Designing a nanobody against 7,8-dihydroneopterin aldolase

This site on Synechococcus 7,8-dihydroneopterin aldolase posed a problem of mixed chemistry. Two tryptophans and a leucine offered nonpolar surface, but they lay among charged side chains and loops rich in glycine and proline. A binder had to cover the greasy groups while compensating nearby polar atoms for the water they lost.

Target sequence: MFSAVRPLNNNPPAAHGDAIHVEGLKVWARVGVLPEERSLGQWFVVDLTIWLDLAPAGRSDDLSLTVDYGQAVAALQACAEQVVCHTVECFSEQLLDQVGEIYGPWPVRLILRKCHPPIPGFDGSISVERWRFAG

Starting nanobody sequence: EVQLQESGGGLVQAGGSLRLSCAASGRTFSIEATGWFRQAPGKEREFVAEINWEFGNTYYADSVKGRFTISRDNAKNTVYLQMNSLKPEDTAVYYCAARVVEGGSKIYWGQGTQVTVSS

Predicted complex (target, then binder):
Amino acid sequence: MFSAVRPLNNNPPAAHGDAIHVEGLKVWARVGVLPEERSLGQWFVVDLTIWLDLAPAGRSDDLSLTVDYGQAVAALQACAEQVVCHTVECFSEQLLDQVGEIYGPWPVRLILRKCHPPIPGFDGSISVERWRFAG
Amino acid sequence: EVQLQESGGGLVQAGGSLRLSCAASGRTFSIEATGWFRQAPGKEREFVAEINWEFGNTYYADSVKGRFTISRDNAKNTVYLQMNSLKPEDTAVYYCAARVVEGGSKIYWGQGTQVTVSS
């Protein structure tokens, strides 16, 4: 049984199971500790993995047996346009909440990457990896 | 480095229009976004509009939606702010700002241009 705050065990669910991957969703958002990060936007990339058994939809070609990842993309984009957060963690929480509004308690993984953080001399990115589990 | 030069400010009657320009020079290939901010006397600088350079998506403060339009001319490395239906409340120094990605990201600011809307 899960609570609202639950530590992940050492074996994330569905790591090797059937999944739909939404990869490389680039969103523009005002997120960061610096005031200018919340005033002028910057690029983030979202990767979302949704674990579900794909065989029923694959065998029947029945849309009711799969998930509408287009709806997820639209919701994540809309969330990014409206969010104002100090932290990438807060932003990731809101993105996960939007996914939960669409699918309910599905096992998902969301990776949120700040593409060009304002750290002098640092040419890389910073990301957070978030998990939600079936209720 | 990136240098930003605003132009197009001035005095205008309420209901009128102005177009501001922000010309970018220097290492302009590193610009990720350009935006406009404004600061009225005794107030904090506030966001007005921005355009990202990759896709040209535009974003506006609620106070200017439907009246102001941000656009860019990639060939001239210039961003414009078309300001229509101006109100006395729009009176401010308008600043151009650019987010530049070069070993991390940083915001560069122009020197500002005065817009005065008389009633």

All structures and binding effects described here came from computation rather than experiment. Residues are numbered sequentially along each chain, not by an antibody scheme.

In the starting model, the nanobody's CDR1 and CDR2 loops gathered around target Trp28 and Trp43, while its framework touched target Arg30, Ser39 and Leu40. CDR3 reached both the Leu40 region and the target loop beginning at His116. Each variant carried two nanobody substitutions and was compared with the parent, meaning the best design up to that point.

1. Glu32→Pro + Glu54→Tyr was predicted to destabilize the complex greatly. In the parent, Glu32 of CDR1 lay against target Trp28 and Trp43, and Glu54 of CDR2 formed a salt bridge with target Lys26. The variant could not be placed reliably. Tyrosine cannot supply that charge and proline may have distorted CDR1, but their effects were not separated.

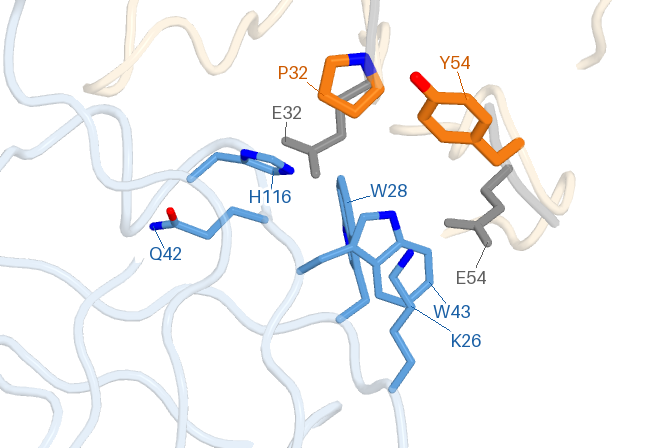
Glu32→Pro + Glu54→Tyr overlaid on the parent's pose, with old side chains gray, new ones orange, and target residues including Lys26, Trp28 and Trp43 blue. Only one of the repeated predictions is pictured each time, with dashes for its possible hydrogen bonds; the text follows the consensus of the predictions, so the two can differ.

2. Asn52→Ser + Gly104→Ser was predicted to be very damaging. In CDR2, the shorter Ser52 still touched target Trp28 but no longer reached Trp43. In CDR3, Ser104 only grazed the target, giving up glycine's backbone hydrogen bond to Phe122. Neighbouring Gly103 also lost its bonds to target Gly121 and Phe122, suggesting that a side chain at 104 disturbed the close approach of the backbones.

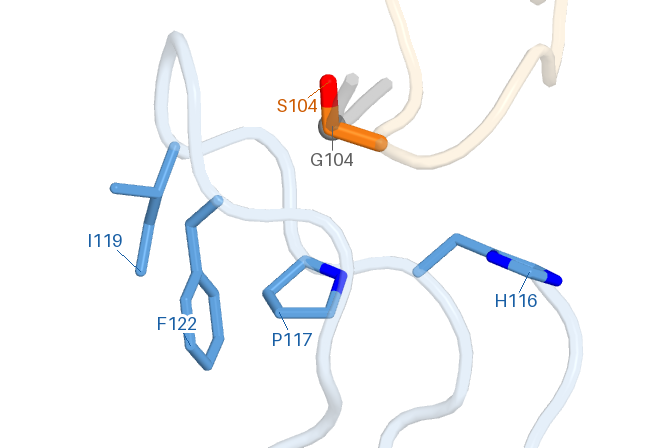
Gly104→Ser beside target His116, Pro117, Ile119 and Phe122.

3. Tyr59→Arg + Gly103→Ser was predicted to stabilize the complex, and this variant became the parent. Ser103 kept the backbone bond to target Gly121, lost the one to Phe122 and gained a hydrogen bond to Asp123. In CDR2, Tyr59 had rested on target Trp28 and Glu81, whereas Arg59 bonded to the backbone of Ser39 and lay against Arg30. That brought like charges together, and the nanobody's Glu50 lost its salt bridge to target Arg30. The new hydrogen bonds apparently outweighed these costs, although neither substitution could be credited alone.

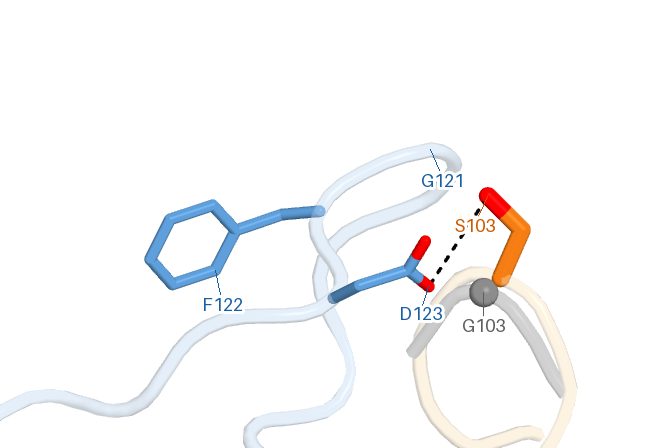
Gly103→Ser beside target Gly121, Phe122 and Asp123.

4. For Glu50→Ile + Ala97→Tyr, the prediction was severe destabilization. Glu50 of CDR2 had touched target Trp28 and Leu40 while hydrogen bonding to Trp28 and the Gly41 backbone, bonds that an isoleucine side chain cannot make. Ala97 of CDR3 had only brushed target Leu40, and tyrosine may have been too large there. No dependable binding geometry emerged to check either idea.

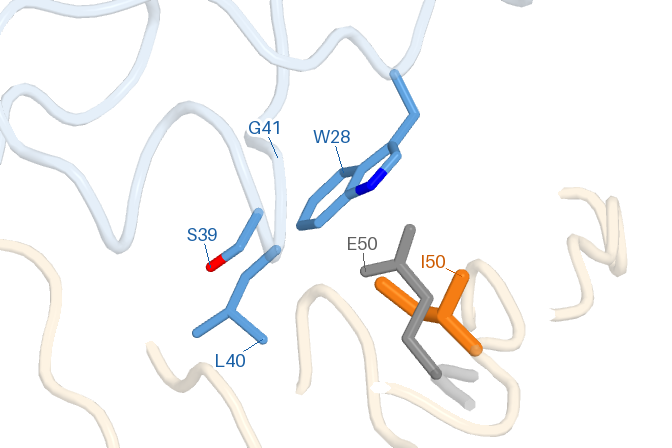
Glu50→Ile among target Trp28, Ser39, Leu40 and Gly41.

5. Asn52→Lys + Ser103→Ala was predicted to be damaging. Lys52 kept contact with target Trp28 but not Trp43. Ala103, lacking a hydroxyl, still touched target Gly121 but bonded to neither it nor Asp123. The nanobody's Glu50 and Arg99 also lost bonds to the target backbone, so the disturbance extended beyond the substituted positions.

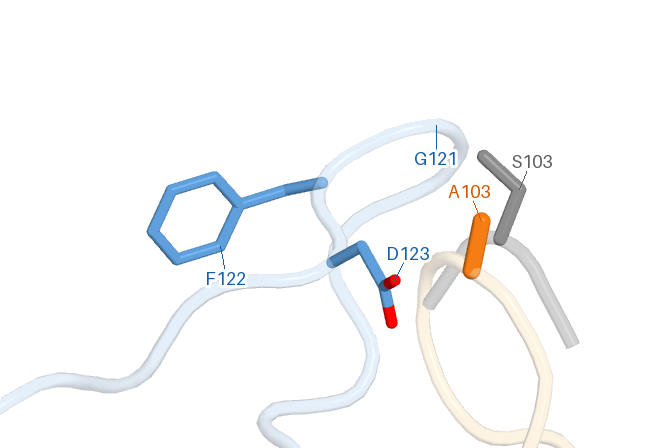
Ser103→Ala near target Gly121, Phe122 and Asp123.

6. Ser103→Gly + Ser105→Arg was predicted to destabilize the complex strongly. Ser105 of CDR3 had hydrogen bonded to the backbone at target His116 and Pro117, and Ser103 had engaged Gly121 and Asp123. The variant found no convincing placement. Since the starting design had accommodated Gly103, crowding by arginine seemed the likelier cause, perhaps compounded by the missing hydroxyl at 103.

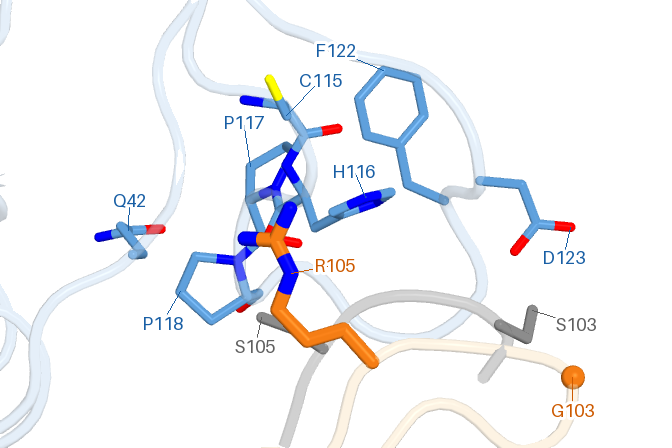
Ser103→Gly + Ser105→Arg overlaid on the parent's pose, near target His116, Pro117, Phe122 and Asp123.

7. Heavy damage was predicted for Glu54→Asp + Gly104→Asp. The binding mode was uncertain, leaving only the parent's contacts as a guide. Asp54 kept the charge but may have been too short to reach target Lys26 and Trp43. Asp104 added bulk and charge where glycine had met the backbone of target Phe122.

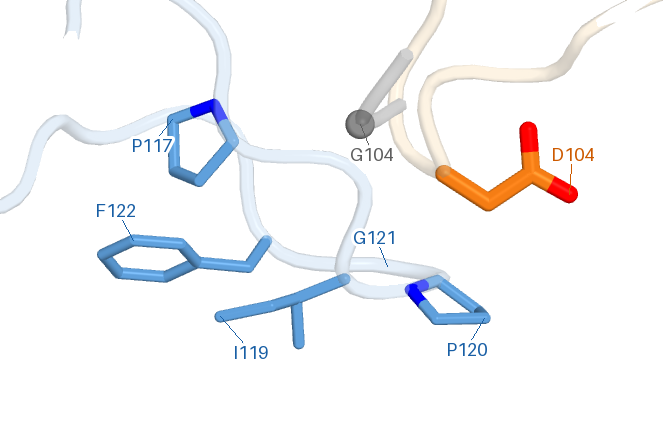
Gly104→Asp overlaid on the parent's pose, near target Pro117, Ile119 and Phe122.

8. Arg59→Tyr + Ser103→Asp was predicted to destabilize the complex. The restored tyrosine returned to target Trp28 and gave up the bond to Ser39. Asp103 kept none of serine's contacts, plausibly because target Asp123 repelled it. The nanobody also shifted, with its Glu32 leaving both target tryptophans and its Glu54 gaining a hydrogen bond to Trp43.

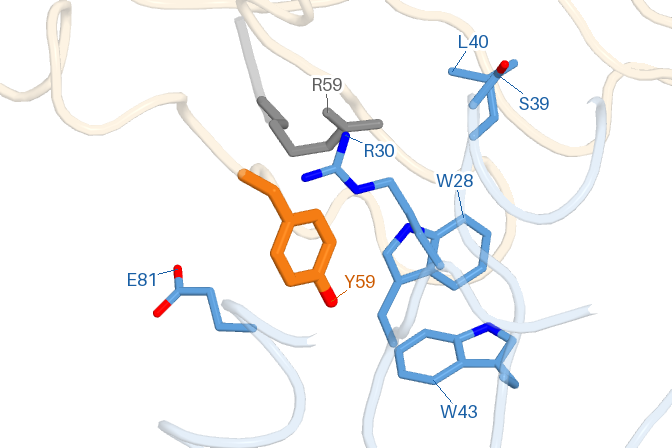
Arg59→Tyr with target Trp28, Arg30, Ser39 and Glu81.

9. Glu32→Asn + Arg99→Leu was predicted to be highly damaging. Arg99 of CDR3 had hydrogen bonded to the target backbone at Glu36, Leu40 and Gly41, a task suited to its broad guanidinium group and impossible for leucine's side chain. Glu32 had touched target Trp28, Gln42 and Trp43 and bonded to the Trp43 backbone. With no trustworthy model of the variant complex, either loss could have been responsible.

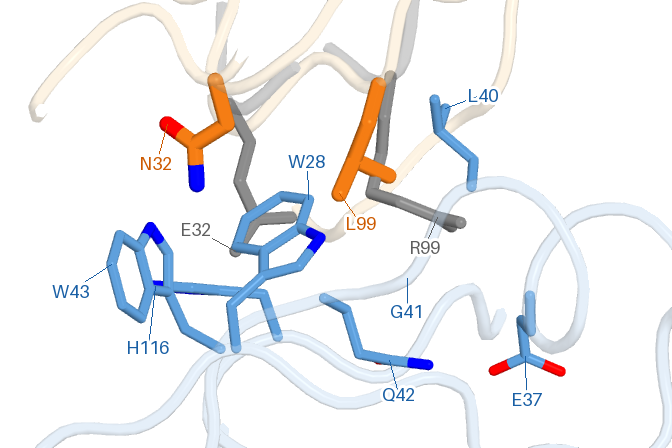
Glu32→Asn + Arg99→Leu among target Trp28, Leu40, Gly41, Gln42 and Trp43.

10. A large destabilization was predicted for Ala33→Leu + Arg99→Tyr. Ala33 of CDR1 had sat against target Trp28, where leucine may have needed too much room. Tyrosine's lone hydroxyl was unlikely to replace the spread of hydrogen bonds made by Arg99. The new contacts could not be established.

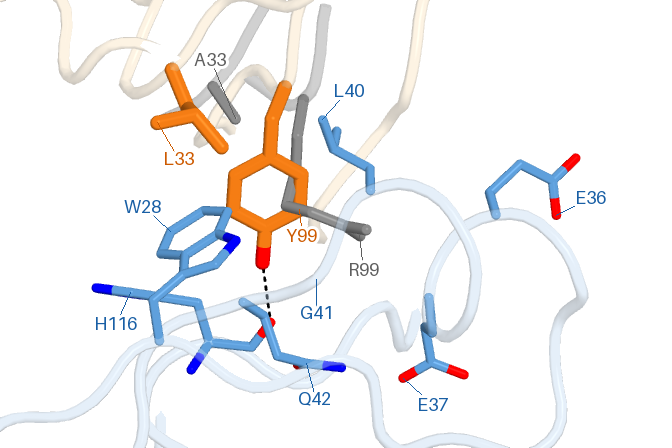
Ala33→Leu + Arg99→Tyr near target Trp28, Glu36, Leu40 and Gly41.

11. Ala33→Val + Phe55→Met was predicted to be advantageous, and both substitutions were carried into the new parent. Val33 kept alanine's contact with target Trp28 and also reached Leu40, while Met55 of CDR2 took over phenylalanine's contact with target Trp43. Framework Phe47 gained contact with target Leu40, and the nanobody's Arg99 lost contact with target Gln42. Fuller nonpolar cover of Leu40 was a plausible explanation, though the flexible methionine may have contributed.

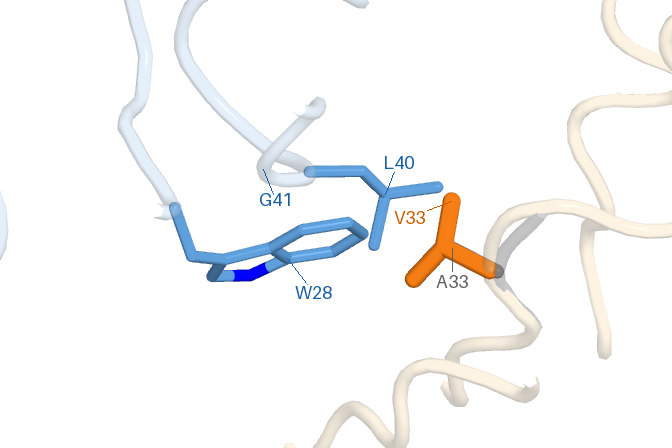
Ala33→Val beside target Trp28, Leu40 and Gly41.

12. Glu50→Val + Arg99→Trp was predicted to destabilize the complex severely. Val50 retained only the contact with target Leu40, and Trp99 spread across target Glu36, Glu37, Leu40 and Pro118. The hydrogen bonds from both positions disappeared. Nonpolar contact was apparently a poor exchange for satisfying the target's polar backbone.

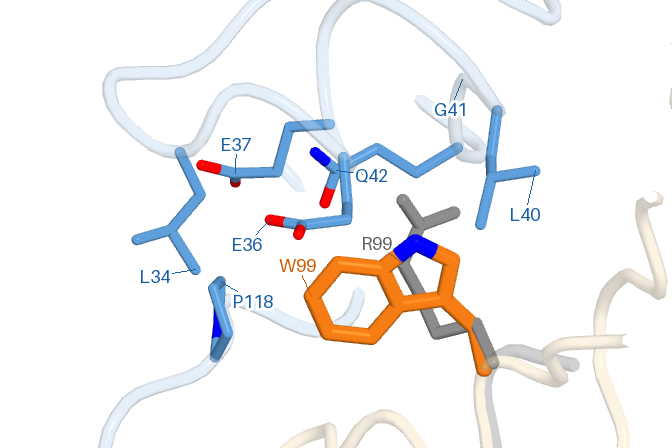
Arg99→Trp among target Glu36, Glu37, Leu40, Gly41 and Pro118.

13. Arg59→Glu + Ser105→Ile was predicted to do substantial damage. Glutamate might have been expected to attract target Arg30, but it could not donate arginine's hydrogen bond to the Ser39 backbone. Isoleucine put a branched hydrocarbon where serine had bonded to target His116 and Pro117. No reliable arrangement was found, so the charge reversal's own effect remained unknown.

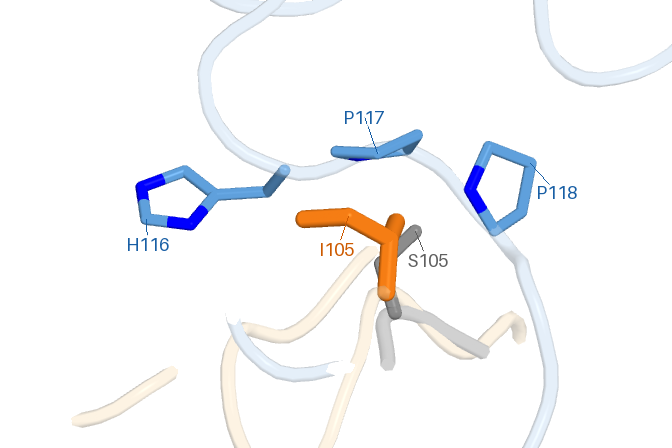
Ser105→Ile beside target His116, Pro117 and Pro118.

14. With Asn52→Met + Ser103→Tyr, the complex was predicted to be destabilized. Met52 touched both target tryptophans, as asparagine had. Tyr103 preserved the backbone bond to target Gly121 but lay against Asp123 without hydrogen bonding to it. That loss may have mattered, as may the loss of the bond from the nanobody's Glu32 to the target's Trp43 backbone.

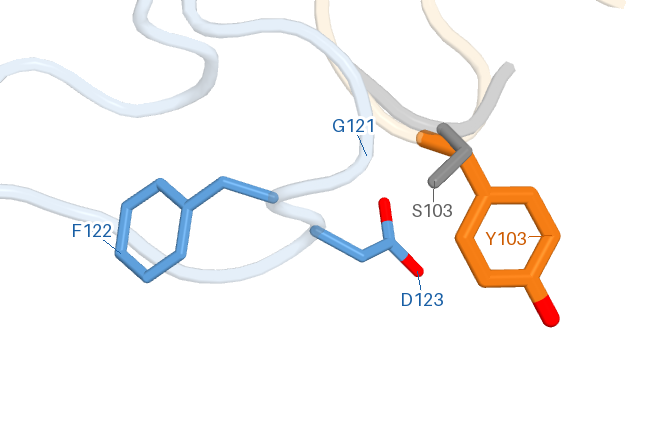
Ser103→Tyr with target Gly121, Phe122 and Asp123.

15. Asn52→Asp + Gly104→Pro was predicted to be severely damaging. Aspartate introduced a charge where Asn52 had touched target Trp28 and Trp43. Proline, rigid and lacking a backbone NH, was probably ill suited to glycine's pairing with target Phe122. The variant's position on the target remained unresolved.

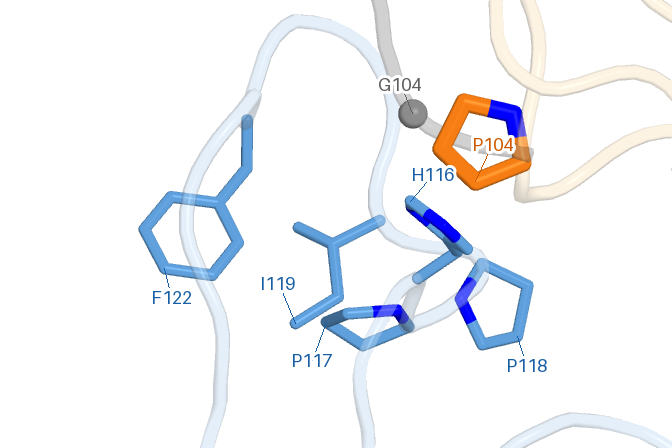
Gly104→Pro overlaid on the parent's pose, near target His116, Pro117, Ile119 and Phe122.

16. Strong destabilization was predicted for Arg59→Tyr + Gly104→Pro. Tyr59 touched target Arg30 and Glu81 without arginine's bond to Ser39. Pro104 lost the bond to target Phe122 and merely skimmed His116, and the nanobody's Glu32 lost its contacts with target Gln42 and Trp43. Tyr59 had accompanied a smaller setback in variant 8, which cast suspicion on the proline.

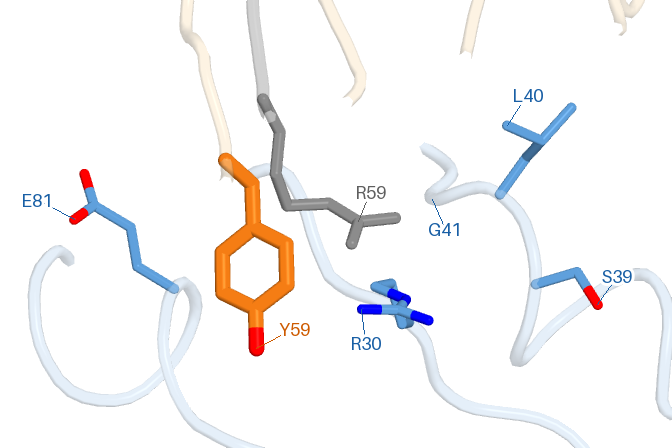
Arg59→Tyr near target Arg30, Ser39, Leu40 and Glu81.

17. Val33→Ser + Arg99→Glu was predicted to be very damaging. Serine offered less nonpolar surface than valine had presented to target Trp28 and Leu40. Glutamate put a hydrogen bond acceptor where arginine had donated to the target backbone. Both changes were plausible causes, but the variant gave no credible structure to inspect.

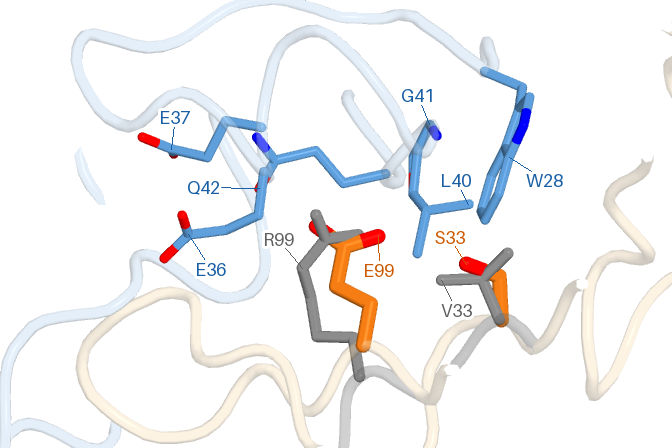
Val33→Ser + Arg99→Glu overlaid on the parent's pose, near target Trp28, Glu36, Leu40 and Gly41.

The best design overall was variant 11, which carried Ala33→Val + Phe55→Met + Tyr59→Arg + Gly103→Ser. Its interface was modelled with confidence, and the combined substitutions were predicted to be highly advantageous relative to the start.

Final nanobody sequence: EVQLQESGGGLVQAGGSLRLSCAASGRTFSIEVTGWFRQAPGKEREFVAEINWEMGNTRYADSVKGRFTISRDNAKNTVYLQMNSLKPEDTAVYYCAARVVESGSKIYWGQGTQVTVSS

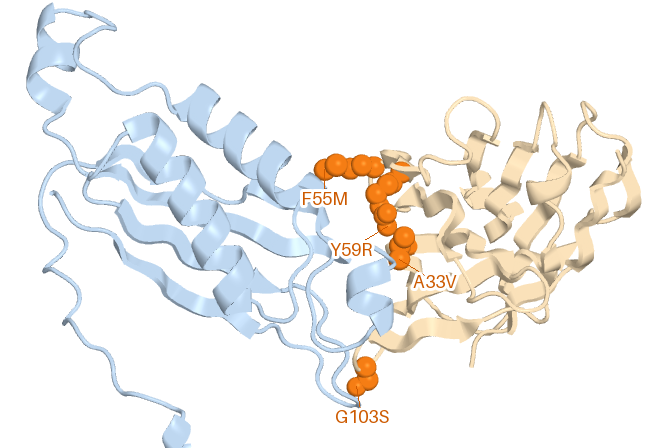
The final complex, with the target pale blue, the nanobody pale orange and side chains that differ from the start shown as orange spheres.

Taken together, the predictions favored close cover of target Trp28, Leu40 and Trp43, surrounded by hydrogen bonds, many of them to the target backbone. On the nanobody, that meant moderately sized nonpolar side chains at 33 and 55, supported by Asn52 and framework Phe37 and Phe47. It also meant Arg99 and Arg59 as donors to the backbone around target Leu40, Glu32 and Glu50 for both packing and hydrogen bonding, and Glu54 opposite target Lys26. Along the target loop from His116 to Asp123, they favored the small CDR3 residues Ser103, Gly104 and Ser105, with a hydroxyl at 103 available to target Asp123.

The predictions disfavored any side chain tried at 104, bulk at 105, an acid at 103, hydrocarbons at 50 and every replacement tried for Glu32, Asn52, Glu54 or Arg99. Because substitutions always came in pairs, each of these single-position preferences remained an inference.